# Fitting a nanobody to the helices of a DUF6673 protein

The site on this DUF6673 domain-containing protein from *Ethanoligenens harbinense* mixes nonpolar helical surface with acidic and basic side chains. A binder must match its shape while balancing the benefit of covering oily groups against the cost of stripping water from charged ones.

Target sequence: MEINGVTLDLDLDDMDKAEQVQKVIEGMQSKIEQVKETDDYVTGGRKVCRIVNDCFNQIFGTGTSEKIFEGMKLTPHIDAFVALGDAIKEQKEQQNAHMQSVCHKYSPNRTERRARKK

Starting nanobody: QVQLVESGGGLVQAGGSLRLSCAASGSTFSGSSMGWYRQAPGKQRELVAAIFIYGLLIYADSVKGRFTISRDNAKNTVYLQMNSLKPGDTAVYYCNLFSFGDAGFDSYWGQGTQVTVSS

Backbone model:
Amino acid sequence: MEINGVTLDLDLDDMDKAEQVQKVIEGMQSKIEQVKETDDYVTGGRKVCRIVNDCFNQIFGTGTSEKIFEGMKLTPHIDAFVALGDAIKEQKEQQNAHMQSVCHKYSPNRTERRARKK
Amino acid sequence: QVQLVESGGGLVQAGGSLRLSCAASGSTFSGSSMGWYRQAPGKQRELVAAIFIYGLLIYADSVKGRFTISRDNAKNTVYLQMNSLKPGDTAVYYCNLFSFGDAGFDSYWGQGTQVTVSS
Repeated sequence: MEINGVTLDLDLDDMDKAEQVQKVIEGMQSKIEQVKETDDYVTGGRKVCRIVNDCFNQIFGTGTSEKIFEGMKLTPHIDAFVALGDAIKEQKEQQNAHMQSVCHKYSPNRTERRARKK
Repeated sequence: QVQLVESGGGLVQAGGSLRLSCAASGSTFSGSSMGWYRQAPGKQRELVAAIFIYGLLIYADSVKGRFTISRDNAKNTVYLQMNSLKPGDTAVYYCNLFSFGDAGFDSYWGQGTQVTVSS
């Protein structure tokens, strides 16, 4: 995936990467609960930017958030966070499509493949 | 499984108003955000406005003071009131729900509603 010209390697077929993502998701609930409805806009916004920074740094490595974000701009952080969710969903869909393709490969079309060329 | 149903798009003259609605069904809103993105031809999809966790309101600079996002929790519906519309607001507007559930990060999108602002 790419954010602000920075290429980020998200490959959930890699079990080490998948484990990193899972750990980040498991820790996210407690971080999100620290953002209070009574927080003012600046306090709440800064907490959200920090959550997003930590998320990207934990998944893609220390220093990643400094490469992709300019300071504590809230909108770019939210865009990136949603894009990460989109990317994770896409990986799950690609894995499902791969499994369907593998099943199709072991289905009736094997006879056509062998008959294509002598 | 989350389903998003959008409505309220259309053709409007510059300076006019539109109100978009997005009704969510399936999972609860707990631990999730809802918002509006837009995409004009040849451009990347951009955040317009969102209600993020615990009611934090987010607006793109280009729409501040003109657009208002609100939510009716009883109906699981988010609204975008668009006032003082400009030709530059012309785009397909998408509703998004972003969930932080135990099953991982999940982002859900509506099919989009066209907003066209004529000069």

All structures and binding effects here are computed predictions, and experiments might show otherwise. Numbering runs sequentially along each chain, without an antibody scheme. Every substitution is made in the nanobody, and each round starts from the best design so far, the incumbent.

## Round 1

In CDR2, Leu56 rests against target Tyr41 and Leu57 grazes it, while CDR3's Tyr108 brushes target Lys89. What follows from Leu56 to Thr, Leu57 to Val and Tyr108 to Phe?

Predicted affinity is lower, and the starting design stays. The variant cannot be placed reliably on the target. Lost nonpolar surface at 56 may contribute, but no substitution is isolated.

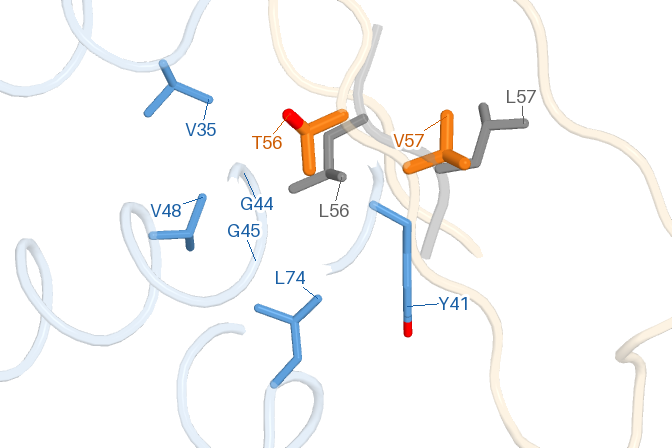
Leu56 to Thr and Leu57 to Val near target Tyr41, with old side chains gray, new ones orange and target residues blue. These views use one predicted model apiece and draw its polar contacts as dashes; only those that persist from model to model count as bonds in the text.

## Round 2

Phe98 in CDR3 lies against target Phe81 and Val82. How does Phe98 to Ile fare?

It is predicted to impair binding and is dropped. No dependable complex emerges, but isoleucine's branch next to the backbone may fit poorly here.

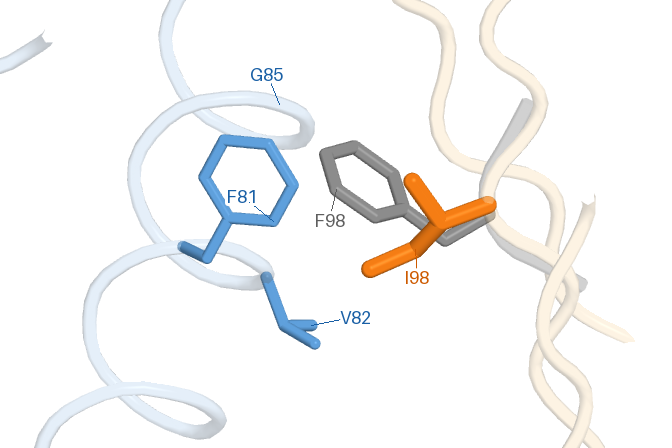
Phe98 to Ile beside target Phe81, Val82 and Gly85.

## Round 3

CDR2's Tyr54 touches target Ile32, Glu33, Val35 and Glu37, and Leu56 meets target Tyr41. CDR3's Ser107 hydrogen-bonds to target Asp86 and, through its backbone, Lys89. What do Tyr54 to Phe, Leu56 to Tyr and Ser107 to Thr do?

Predicted binding is reduced, so the incumbent stands. Without a trustworthy structure, the cause remains open.

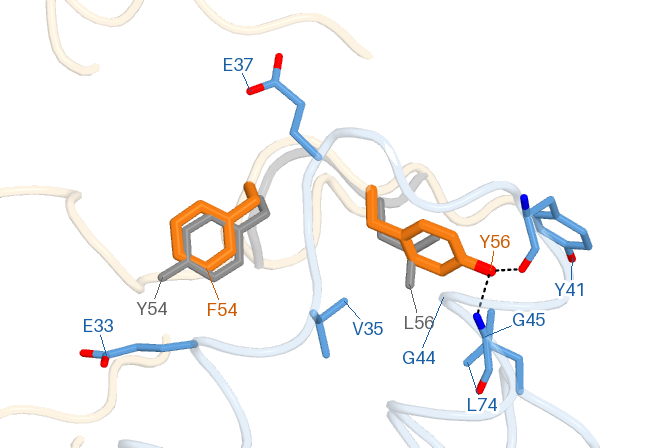
Leu56 to Tyr and Tyr54 to Phe near target Glu33, Val35, Glu37 and Tyr41.

## Round 4

Ile53 in CDR2 contacts target Ile32 and Val35. In CDR3, Ala103's backbone hydrogen-bonds to target Lys92, and Ser107 to target Asp86 and Lys89. What comes of Ile53 to Leu, Ala103 to Gly and Ser107 to Asn?

The variant is predicted to bind more weakly and is set aside. Its placement is uncertain, though glycine could loosen CDR3.

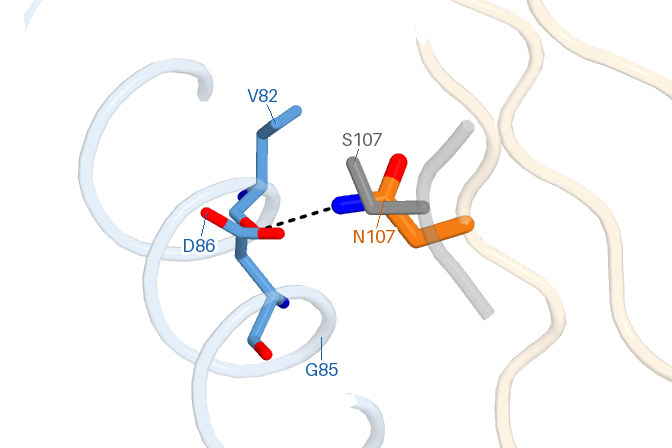
Ser107 to Asn beside target Val82, Gly85 and Asp86.

## Round 5

The nanobody's Phe52, Phe98 and Phe105 surround target Phe81, also touching neighbors such as Val48, Val82 and Ile88, respectively. What happens with Phe52 to Ile, Phe98 to Glu and Phe105 to Arg?

Predicted affinity is far lower, and none is kept. No reliable arrangement is found; placing charges against nonpolar surface is a likely cost.

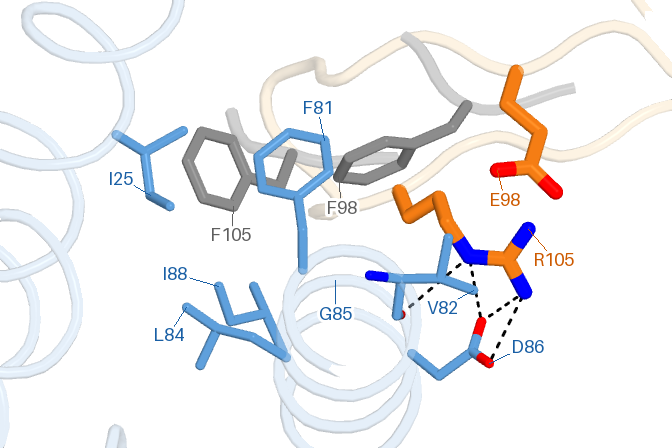
Phe105 to Arg and Phe98 to Glu near target Ile25, Phe81, Val82 and Ile88.

## Round 6

CDR2's Phe52 covers target Val48, Ile78 and Phe81. In CDR3, Asn96 skims target Val82, and Ser107 bonds to target Asp86 and Lys89. What about Phe52 to Thr, Asn96 to Gly and Ser107 to Pro?

Together they are predicted to diminish binding sharply, leaving the incumbent in place. The new contacts are unclear. Threonine offers less nonpolar surface, while glycine and proline may reshape CDR3.

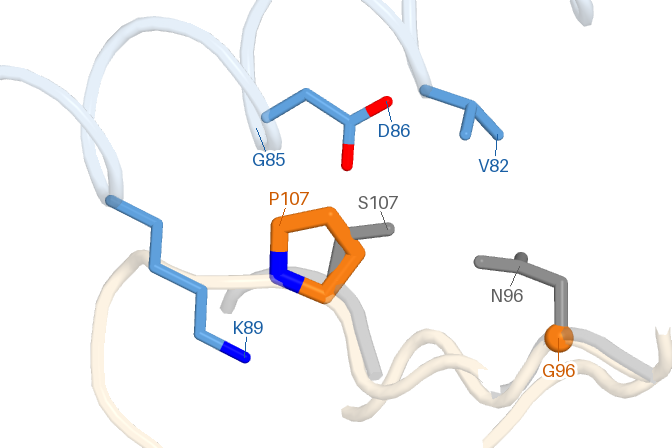
Ser107 to Pro and Asn96 to Gly, overlaid on the earlier design's pose, near target Val82, Asp86 and Lys89.

## Round 7

Phe100 in CDR3 sits against target Ile32 and Phe81. What does Phe100 to Ile do?

It is predicted to improve binding and joins the incumbent. Ile100 keeps both partners and adds target Met28, although the nanobody's Ile53 loses target Val35. A compact aliphatic group may nest between these helices better than a flat ring.

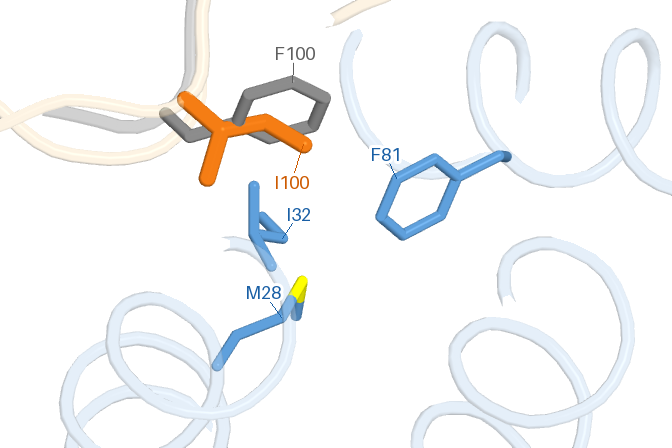
Phe100 to Ile among target Met28, Ile32 and Phe81.

## Round 8

Ile53 now touches target Ile32, Leu56 meets target Tyr41, and CDR3's Asp102 has no lasting partner. How do Ile53 to Ala, Leu56 to Phe and Asp102 to Gly fare?

Predicted affinity is much higher, and all three carry forward. Phe56 spreads across target Val35, Tyr41, Gly44, Gly45 and Val48, while Ala53 only grazes Ile32 and Gly102 remains unengaged. Phe52 gains target Ile32 and Val35, though Tyr54 loses Val35 and Phe105 loses target Met28.

Glycines leave room on a helix face, which the new ring plausibly fills, but this round alone cannot assign credit.

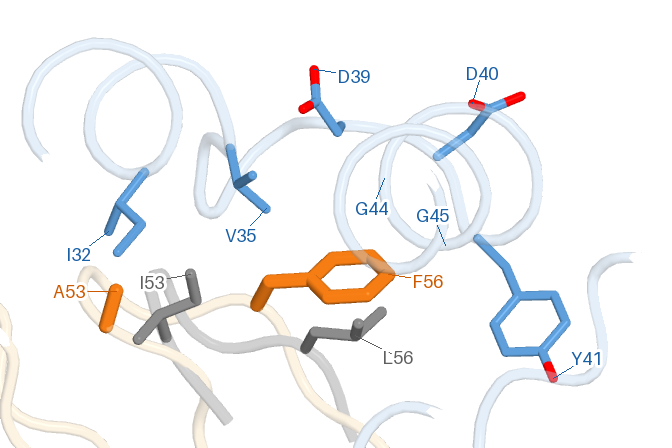
Leu56 to Phe and Ile53 to Ala near target Ile32, Val35, Tyr41, Gly44 and Gly45.

## Round 9

Ser107 lies against target Gly85 and hydrogen-bonds to Asp86 and Lys89 on the same helix. What is the effect of Ser107 to Gln?

Predicted binding is essentially unchanged, so serine stays. Gln107 keeps those bonds and adds one to target Val82's backbone. Losses elsewhere may offset this: Phe105 leaves target Leu84, and Tyr108 leaves target Lys89.

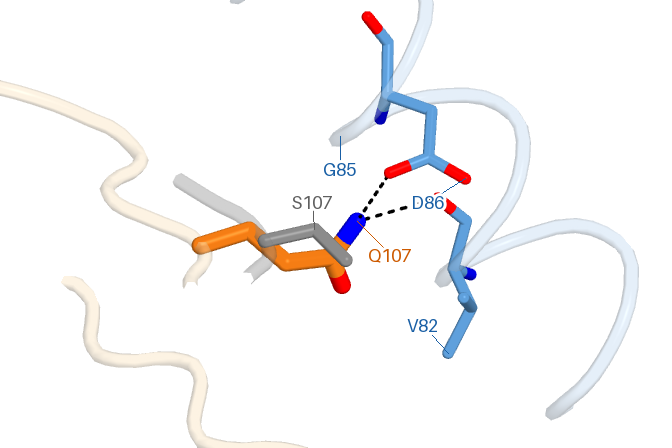
Ser107 to Gln beside target Val82, Gly85 and Asp86.

## Round 10

Tyr54 rests on target Ile32 and Glu33, and CDR2's Ile58 on target Leu74 and Ile78. CDR3's Asp106 lightly touches target Gly85, Lys89 and Lys92. What follows from Tyr54 to Val, Ile58 to Val and Asp106 to Ser?

This design is predicted to bind more weakly and is discarded. Val58 keeps its partners, but Val54 merely brushes target Val35 and Glu37, Ser106 has no stable contact, and Phe52 loses target Val35. Thinner CDR2 packing may be responsible.

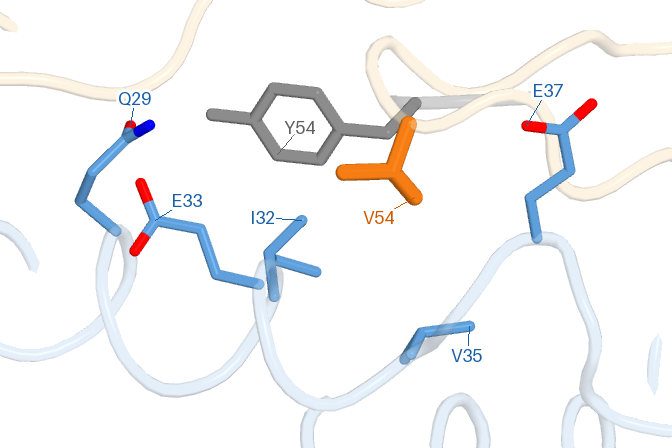
Tyr54 to Val near target Ile32, Glu33, Val35 and Glu37.

## Round 11

With Tyr54 still against target Ile32 and Glu33, what does Tyr54 to Pro do alone?

Predicted affinity is lower, so tyrosine remains. Pro54 makes only glancing contact with target Val35, Lys36 and Glu37. Like valine, it seems too short to cover the helix.

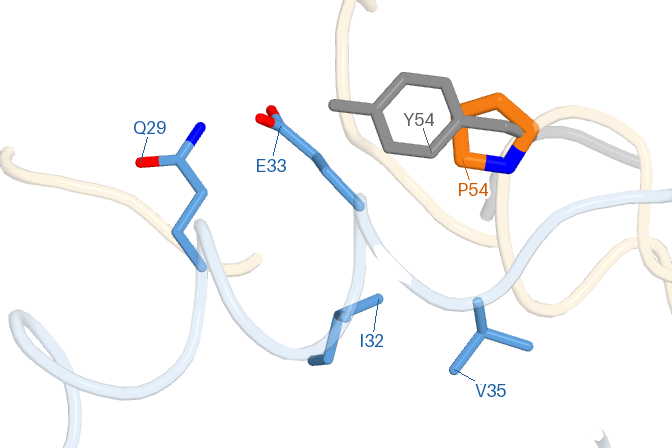
Tyr54 to Pro near target Gln29, Ile32, Glu33 and Val35.

## Round 12

Ser107 sits by target Gly85, its hydroxyl bonded to target Asp86. How does Ser107 to Ile compare?

Predicted affinity is about the same, and the incumbent holds. Ile107 lies against target Val82, Gly85, Asp86 and Lys89, keeping the backbone bond to Lys89. Added packing may compensate for the missing hydroxyl.

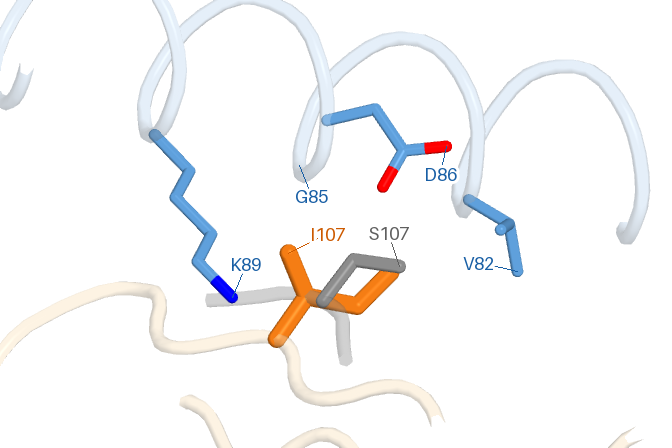
Ser107 to Ile beside target Val82, Gly85, Asp86 and Lys89.

## Round 13

Phe98 still contacts target Phe81 and Val82. What happens with Phe98 to Leu?

The substitution is predicted to boost binding and is adopted. Leu98 keeps both partners. Asp106 now leans on target Lys89, and Ser107's backbone bond shifts from that lysine to target Gly85's backbone.

A smaller residue may let CDR3 settle. Leucine branches farther out than isoleucine, which could explain the contrast with round 2, although the surrounding design also differs.

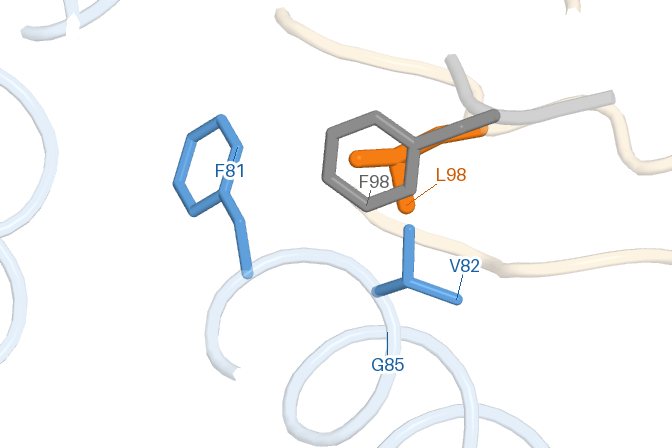
Phe98 to Leu beside target Phe81, Val82 and Gly85.

## Round 14

Phe52 touches target Ile32, Val35, Val48 and Phe81; Phe105 touches target Ile25, Phe81, Leu84, Gly85 and Ile88; Ser107 bonds to target Gly85 and Asp86. What comes of Phe52 to Tyr, Phe105 to Leu and Ser107 to Gly?

Predicted binding is greatly reduced, and the set is dropped. With no credible complex to inspect, a buried hydroxyl at 52 and lost bulk at 105 are only candidate causes.

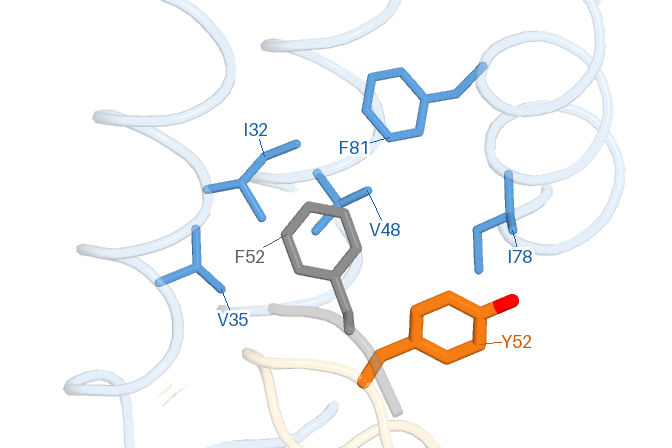
Phe52 to Tyr among target Ile32, Val35, Val48, Ile78 and Phe81.

## Round 15

Ile58 covers target Leu74 and Ile78, while the nanobody's Leu98 and Phe105 flank target Phe81. What about Ile58 to Gly, Leu98 to Glu and Phe105 to Arg?

The variant is predicted to bind far more weakly, so the incumbent continues. Its geometry is unresolved, but removing a side chain and introducing charges probably disrupts the nonpolar interface.

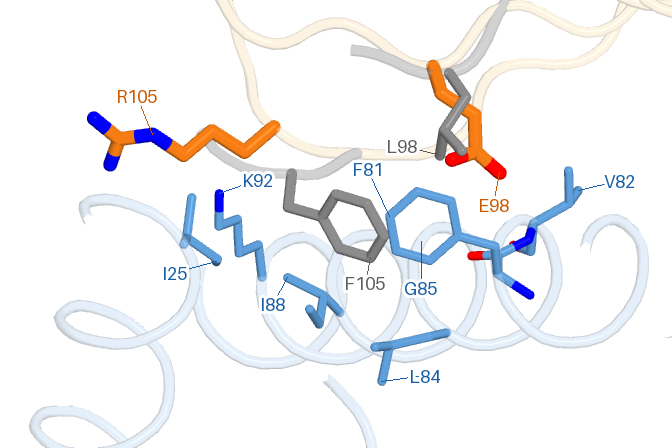
Phe105 to Arg and Leu98 to Glu, overlaid on the earlier design's pose, near target Ile25, Phe81, Val82 and Ile88.

## Round 16

Phe56 spans target Val35, Asp39, Tyr41, Gly44, Gly45 and Val48. What does Phe56 to Leu do?

It is predicted to impair binding severely, and phenylalanine stays. Leu56 reaches target Tyr41, Gly44, Val48 and Leu74 but misses Val35, Asp39 and Gly45; Phe52 also loses target Val35. This isolated reversal suggests that the ring supplied much of round 8's gain.

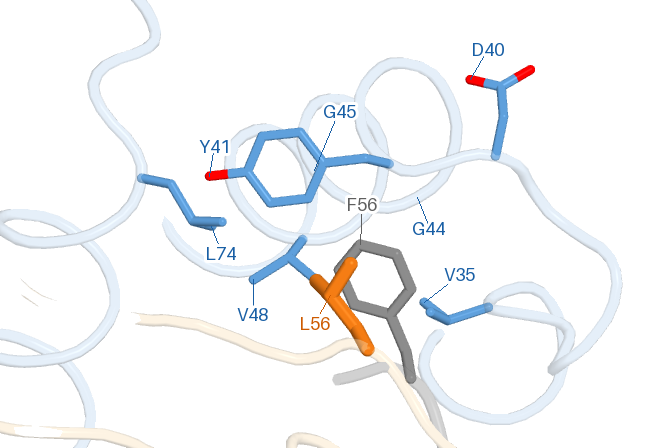
Phe56 to Leu among target Val35, Tyr41, Gly44, Gly45, Val48 and Leu74.

## Round 17

Tyr54 meets target Ile32 and Glu33, Phe105 nestles by target Phe81 and Ile88, and Asp106 forms a salt bridge with target Lys92. How do Tyr54 to Phe, Phe105 to Arg and Asp106 to Tyr fare?

Predicted affinity is much lower, and none is retained. No binding mode is well supported. Arginine in a nonpolar pocket and loss of the salt bridge could both contribute.

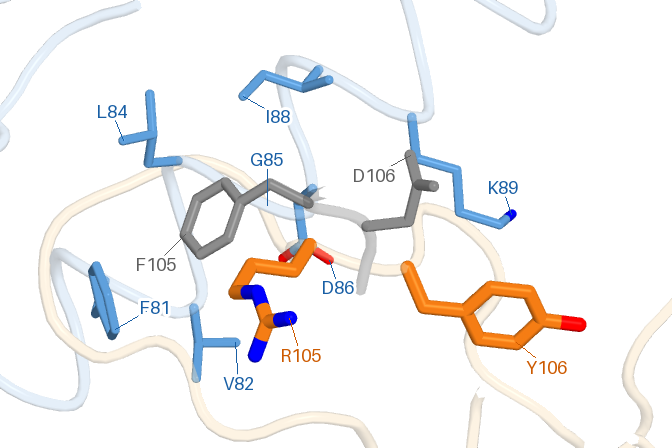
Phe105 to Arg and Asp106 to Tyr, overlaid on the earlier design's pose, near target Phe81, Leu84, Ile88 and Lys89.

## Round 18

Leu98 rests against target Phe81 and Val82. What follows from Leu98 to Asp?

It is predicted to diminish binding greatly, so leucine stays. The contacts cannot be assigned reliably. Since aspartate roughly shares leucine's shape, burying its charge is the likely penalty.

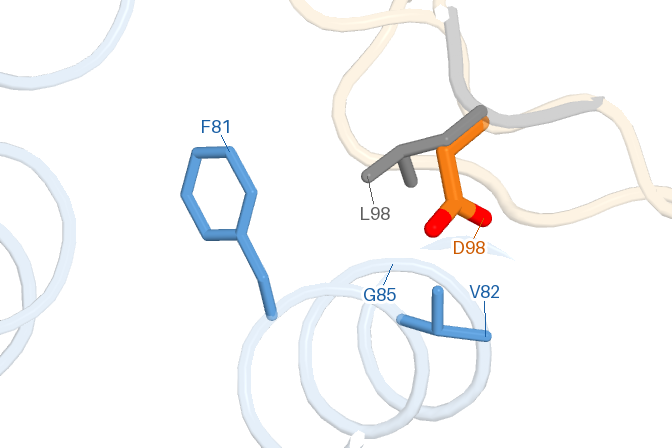
Leu98 to Asp beside target Phe81, Val82 and Gly85.

## What this target wants

The best design comes from round 13 and is predicted to bind far more tightly than the start. It carries Ile53 to Ala, Leu56 to Phe, Phe98 to Leu, Phe100 to Ile and Asp102 to Gly.

Final nanobody: QVQLVESGGGLVQAGGSLRLSCAASGSTFSGSSMGWYRQAPGKQRELVAAIFAYGFLIYADSVKGRFTISRDNAKNTVYLQMNSLKPGDTAVYYCNLLSIGGAGFDSYWGQGTQVTVSS

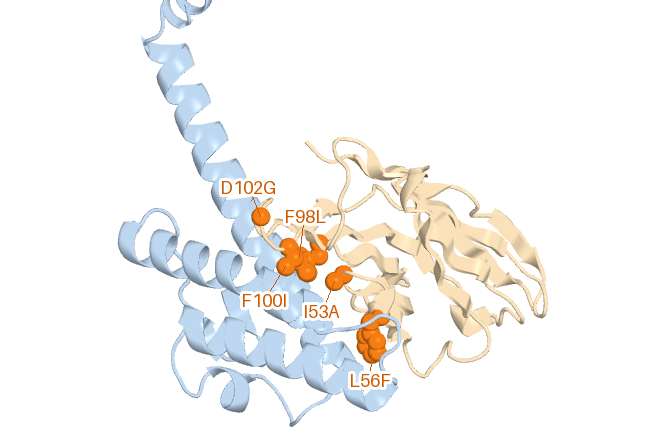
The final complex, with the target pale blue, the nanobody pale orange and side chains that differ from the start as orange spheres.

The predictions favor a closely fitted nonpolar core. Single substitutions support phenylalanine at 56 over target Gly44 and Gly45, leucine at 98 and isoleucine at 100 around target Phe81, and tyrosine rather than proline at 54. The nanobody's Phe52, Ile58 and Phe105 complete this core, though they were changed only in combinations.

At the modelled rim, Asp106 pairs with target Lys92, framework Tyr37 bonds to target Asp79, and Ser107 and framework Trp109 bond to target Asp86. Position 107 also accepts glutamine or isoleucine with little predicted change.

The predictions disfavor shortening the side chains at 54 and 56, and placing isoleucine or an acid at 98. Arginine at 105 is probably also best avoided, since every combination containing it has much lower predicted affinity.